# Nanobody substitutions against a TY-Chap central domain-containing protein

The target was a TY-Chap central domain-containing protein from the Bacteroidota/Chlorobiota group, possibly just one domain of it.

Target sequence: MLSSDYLNSSPKWVCFHKIPKKKQIRRSKMEEKELLSANEKEGFIQTPPEIISQIDSKLSSLLDEHFLGHLKFDNGTYTIQKGSSQIVIVVRPYTQTEACVEFFSNVVTGAKITPELMHFLLRKNAELHFGAFGLIFDNTITFSHSILGSSLDEKSLKIILTTVAVICDHYDDIIVDIAGGKRAADLTTDLELE

Starting nanobody (VHH): QVKLEESGGGSVQTGGSLRLTCAASGRTFSLYDMGWFRQAPGKEREFVSGILWMFGSTGYADSVKGRFTISRDNAKNTVDLQMNSLKPEDTAIYYCAASGGFLAFTNPKGANYWGQGTQVTVSS

The site spanned target strands bearing L71, F73, T79, V88 and F104, plus loops around F137 and L187. The nanobody's CDR2 and CDR3 covered the strands, CDR1 met F137, and the framework reached L191. Both chains are numbered sequentially, without an antibody numbering scheme.

Every structure and binding outcome here came from computation, not measurement. All substitutions were in the nanobody, and each variant was built on and compared with the incumbent, the best design so far.

## T58L, G101M and T106N

In CDR2, T58 hydrogen-bonded to target D74 through backbone and side chain. In CDR3, G101 grazed target I136, and T106 lay against L71, T79 and I80.

Together, the substitutions were expected to weaken the complex. L58 kept the backbone bonds, M101 reached target I136 and N106, and the new asparagine bonded to G69, T79 and I80. However, nanobody F102 and A104 lost their backbone bonds, so disturbed CDR3 anchoring may have outweighed the additions.

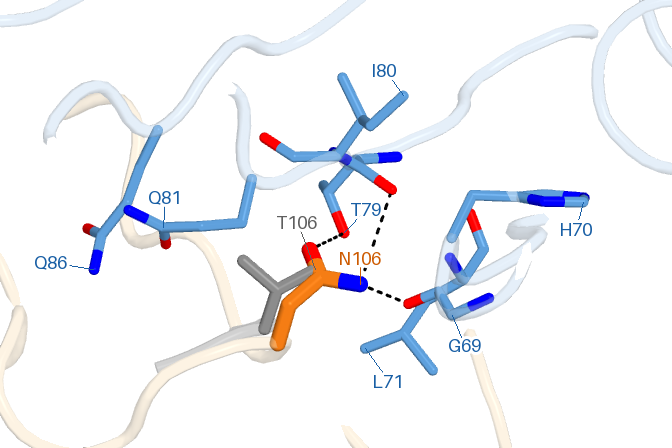
T106N near target L71, T79 and I80, with the old side chain gray, the new one orange and target residues blue. Only one of the repeated predictions is pictured each time, with dashes for its possible hydrogen bonds; only those that persist from model to model count as bonds in the text.

## F102Y

CDR3's F102 sat against target V88, F104, N106 and T142, its backbone bonded to N106.

With F102Y, the binder ended up with worse predicted binding. Tyrosine kept those contacts, but the pose shifted, perhaps because the added hydroxyl fitted poorly in this largely nonpolar patch.

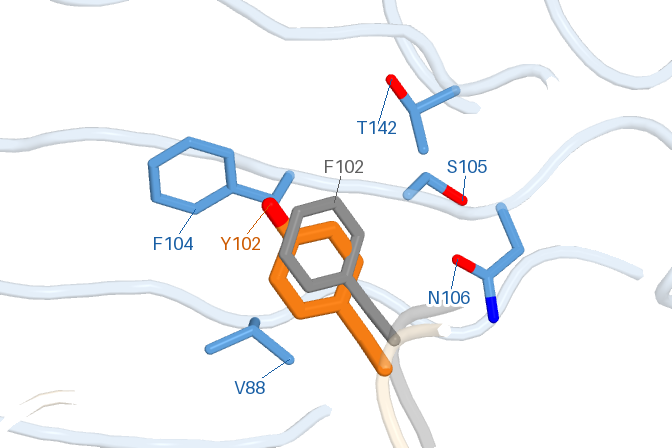
F102Y among target V88, F104, N106 and T142.

## G110T

G110, in CDR3, only brushed target Q86 and L187.

Relative to the incumbent, G110T made the modelled interaction neither stronger nor weaker, and it was not kept. T110 rested on Q86 and nanobody T106 bonded to it, while S57 lost contact with target F73. These changes may have cancelled out.

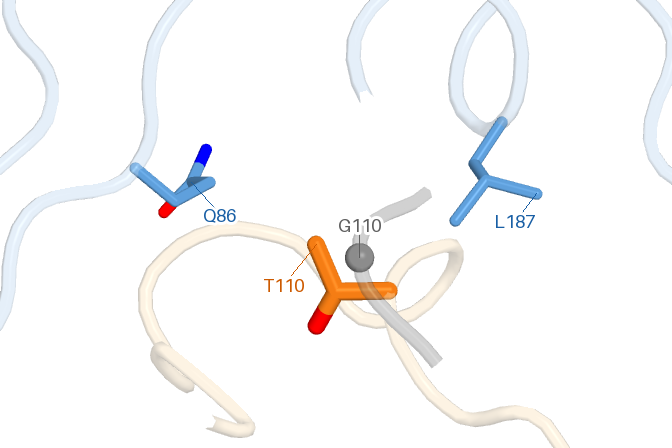
G110T beside target Q86 and L187.

## G59S, G100R and F105S

CDR2's G59 skimmed target K72 and F73. In CDR3, G100 lay near target residues 136–138, and F105 pressed against F73.

This variant probably bound far worse, and no reliable pose emerged. Losing an aromatic contact or crowding a glycine position could have been responsible, but the effects were not separated.

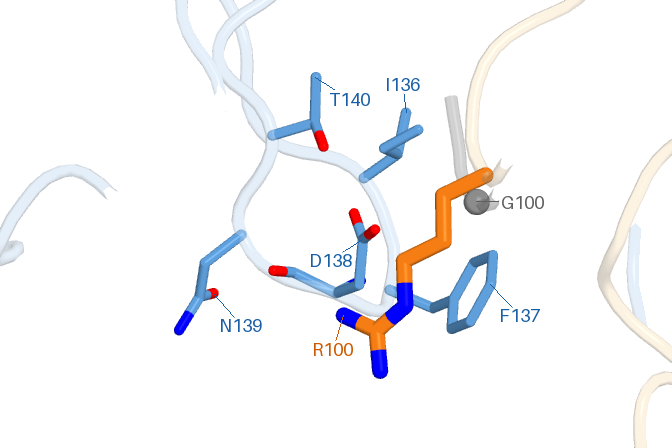
G100R, overlaid on the earlier pose, near target I136, F137 and D138.

## T106R

Nanobody T106 nestled against target L71, T79 and I80.

T106R was a large predicted loss for binding, leaving the nanobody without a convincing placement. A long, charged side chain probably could not fit where compact threonine had.

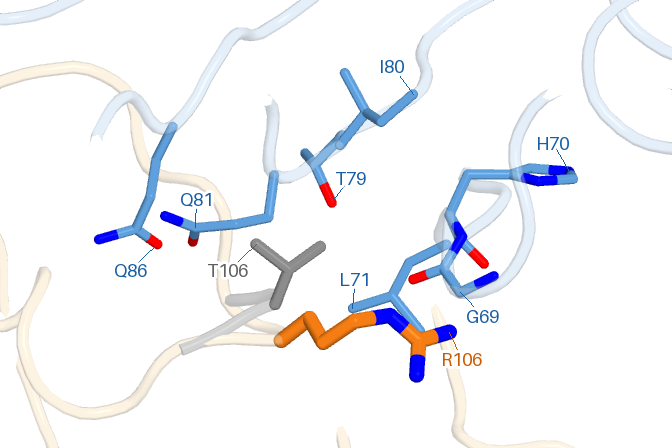
T106R, overlaid on the earlier pose, beside target L71, T79 and I80.

## Y32F, F102W and G110A

CDR1's Y32 leaned on target F137, F102 occupied the V88/F104 patch, and G110 lay near Q86 and L187.

The combination was expected to weaken the complex greatly, and its pose was uncertain. Tryptophan may have been too bulky, consistent with F102Y, though the other substitutions could have contributed.

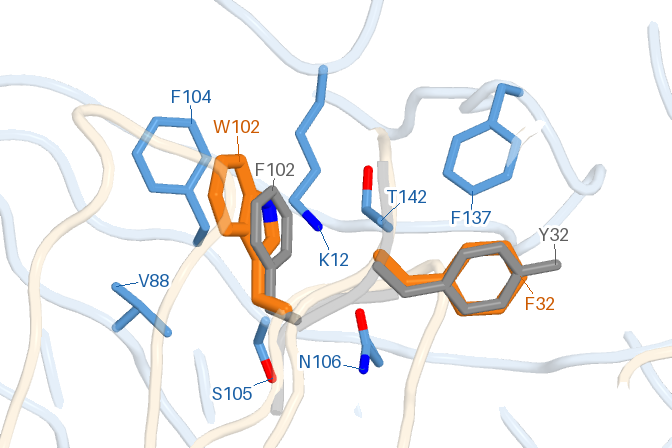
F102W and Y32F with target V88, F104, N106 and F137.

## M54R, T58I and F102L

CDR2's M54 and CDR3's F102 both contacted target F104, while T58 bonded to D74.

With these substitutions, the binder ended up with better predicted binding and became the incumbent. R54 only grazed target I136, I58 retained the backbone bonds to D74, and L102 held onto F104 and N106. In the shifted pose, nanobody F55 reached V88, R45 reached L193 and the G101 backbone bonded to D138, while W114 left T189. Smaller leucine may have let the loops settle, but no substitution could be credited alone.

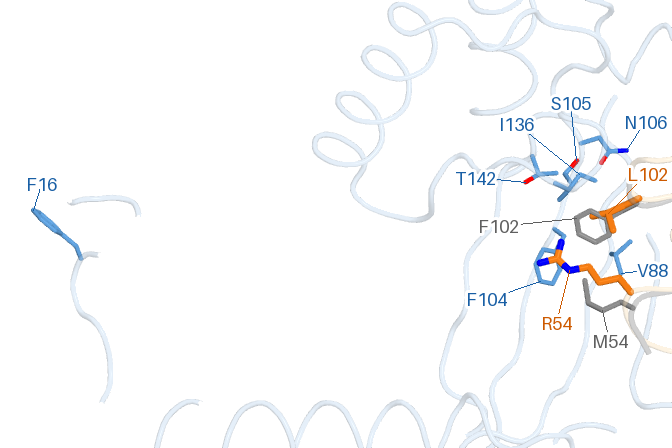
F102L and M54R near target V88, F104, N106 and I136.

## G56L, I58Y and Y113L

In CDR2, the backbones of G56 and I58 bonded to target N75 and D74, respectively. CDR3's Y113 had no consistent target contact.

Relative to the incumbent, this set made the predicted interaction much weaker. Y58 preserved the D74 bonds, but L56 lost the N75 bond and L113 hardly reached L191. Nanobody G101 and A104 also lost their backbone bonds. Position 56 may have needed glycine's conformational freedom.

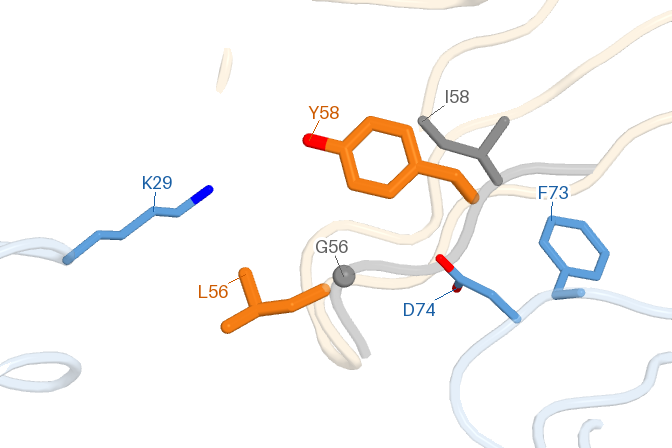
I58Y and G56L near target F73 and D74.

## L52F, R54Y and G101L

CDR2's L52 rested on target F73, R54 brushed I136, and G101 bonded to D138 through its backbone.

The variant probably bound far worse, with no dependable pose. Added bulk may have crowded both loops, although the responsible position remained unknown.

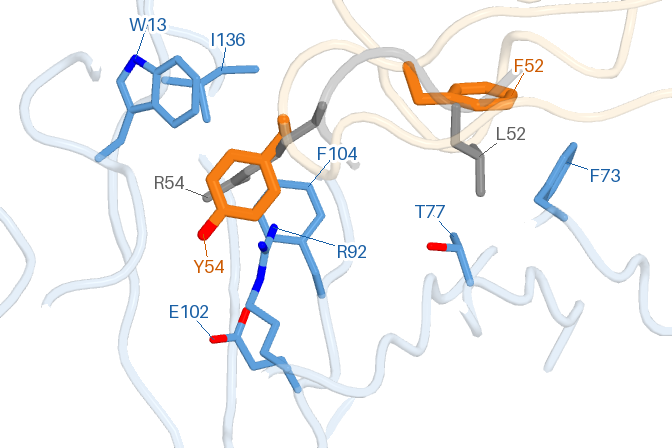
R54Y and L52F near target F73, F104 and I136.

## S57T

CDR2's S57 fitted against target F73 and T77, hydrogen-bonding to T77 and the D74 backbone.

S57T was a large computed loss for binding, and no credible pose remained. Threonine retains a hydroxyl, so its extra methyl group probably obstructed a tight polar fit.

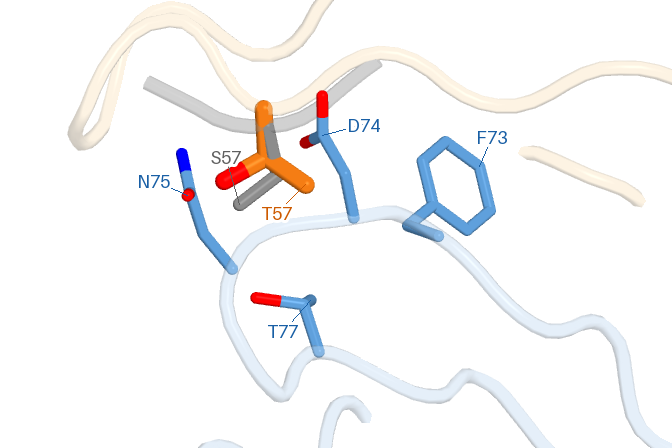
S57T, overlaid on the earlier pose, among target F73, D74 and T77.

## A104G

CDR3's A104 touched target T79 and Q86, its backbone bonded to T79.

A104G was expected to weaken the complex. Glycine merely skimmed Q86, and the T79 bond disappeared, as did bonds from nanobody S57 to D74 and N107 to Q86. Alanine's methyl group probably both filled space and steadied the loop.

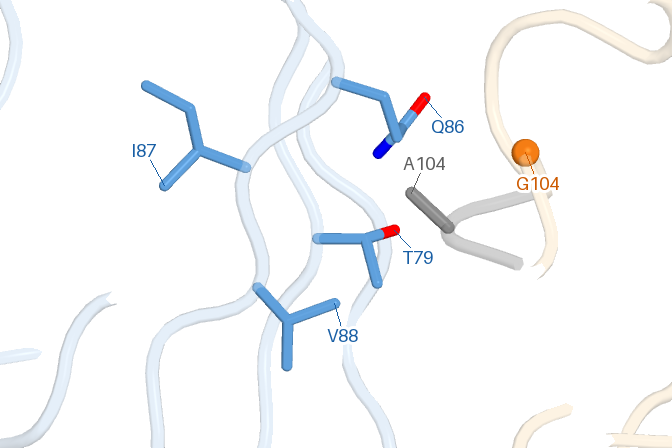
A104G beside target T79 and Q86.

## S57A, I58R and G110S

S57 bonded to target D74 and T77, I58 paired with D74, and G110 lay near Q86, L187 and T188.

The binder ended up with far worse predicted binding. A57 kept its packing but lost its hydrogen bonds, R58 retained the backbone pairing, and S110 brushed T188. The pose shifted, breaking the G56 and G101 backbone bonds and bringing nanobody R54 near the similarly charged target K41. The missing serine hydroxyl was one plausible cause.

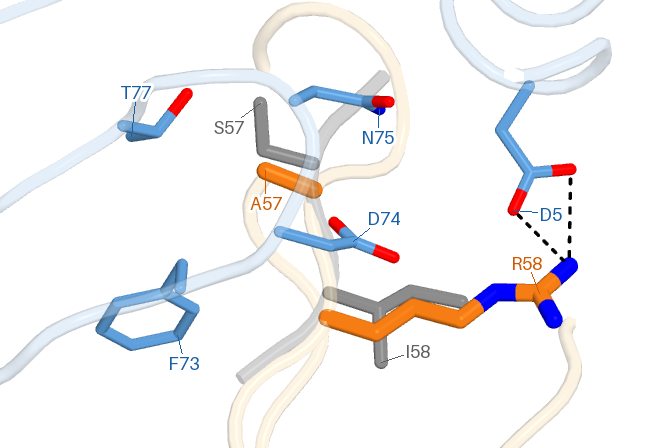
S57A and I58R near target F73, D74 and T77.

## G110T with R54, I58 and L102

In this incumbent, G110 made only glancing contact with target Q86, L187 and T188.

Relative to the incumbent, G110T made the modelled interaction much weaker. T110 skimmed target A184, A185 and L187, while nanobody G101 and A104 lost their bonds to D138 and T79. Since this substitution had been neutral earlier, room for threonine apparently depended on the surrounding loop arrangement.

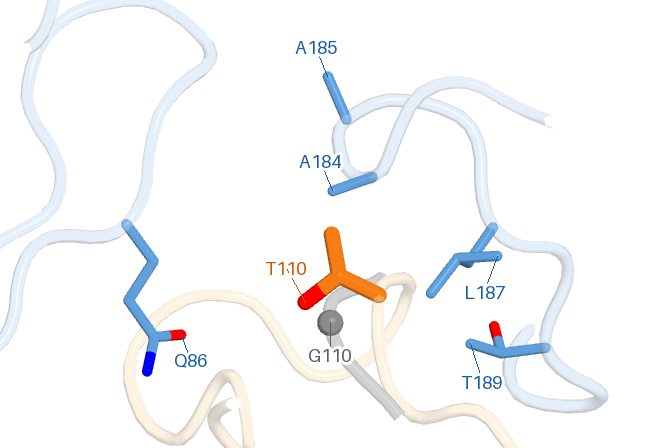
G110T near target Q86, A184, A185 and L187.

## A111G

CDR3's A111 lightly touched target L187 and T188.

The A111G variant probably bound far worse. G111 still brushed L187, but the pose moved. Nanobody L102 and L103 gained contacts with target Q86, while the G101 and A104 backbone bonds disappeared. Alanine may have mattered more for loop shape than for direct contact.

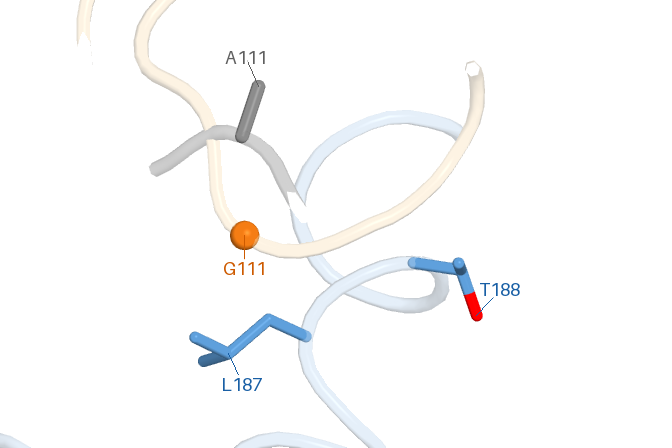
A111G beside target L187 and T188.

## N112Q

CDR3's N112 sat at the interface's edge, grazing target T109 and L187.

N112Q was a predicted gain for binding, and the variant became the incumbent. The longer amide also brushed target D138, while nanobody R45 left L193 and K109 lost a backbone bond to T188. These contacts did not explain the improvement.

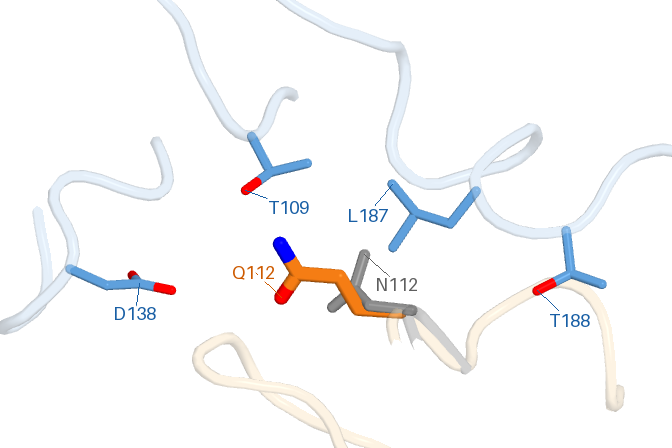
N112Q near target T109, D138 and L187.

## W53F, R54G and L102F

CDR2's W53 had no persistent target contact. R54 and L102 now both lay against target F104, and L102 bonded to N106.

The combination was expected to weaken the complex severely, and it gave no trustworthy pose. Phenylalanine at 102 had been accommodated in the starting design, so lost CDR2 support may have contributed.

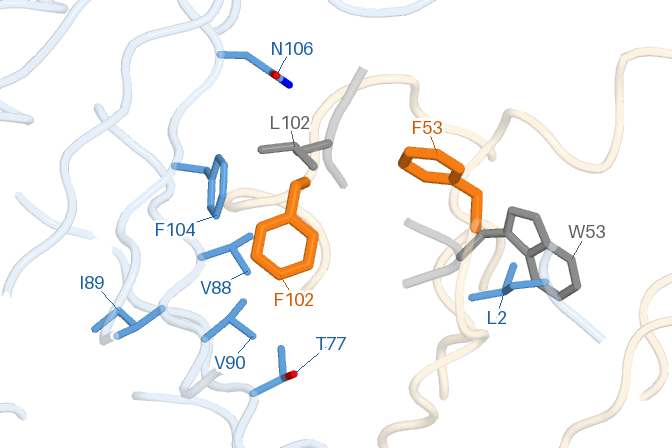
L102F and W53F, overlaid on the earlier pose, near target V88, V90 and F104.

## The design with M54R, T58I, F102L and N112Q

The overall best carried these four substitutions. It was predicted to bind far better than the start, with a confidently modelled interface.

Final sequence: QVKLEESGGGSVQTGGSLRLTCAASGRTFSLYDMGWFRQAPGKEREFVSGILWRFGSIGYADSVKGRFTISRDNAKNTVDLQMNSLKPEDTAIYYCAASGGLLAFTNPKGAQYWGQGTQVTVSS

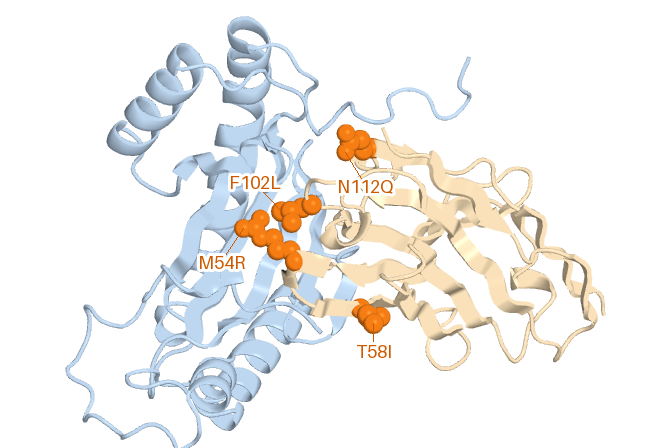
The final complex, with the target pale blue, the nanobody pale orange and side chains differing from the start as orange spheres.

## What the predictions favored

The predictions favored nonpolar coverage of the target's strands. Nanobody F47, L52 and F105 surrounded target F73, while F55 and L102 covered the V88/V90/F104 patch, with R54 alongside. At the edges, L31 and Y32 met target F137, and framework R45 and W114 met L191. Leucine at 102 and isoleucine at 58 were favored as a set with R54, whereas tyrosine at 102 was disfavored on its own.

The polar anchors were largely backbone bonds, from nanobody G56 to target N75, I58 to D74, G101 to D138, L102 to N106 and A104 to T79. Compact side chains suited the close fits: serine at 57, alanine at 104 and threonine at 106. Glutamine was preferred to asparagine at 112, for unclear reasons.

The predictions argued against branching at 57, arginine at 106, glycine at 104 or 111, and threonine at 110 in the improved background. New contacts did not rescue variants that lost CDR3's backbone anchors.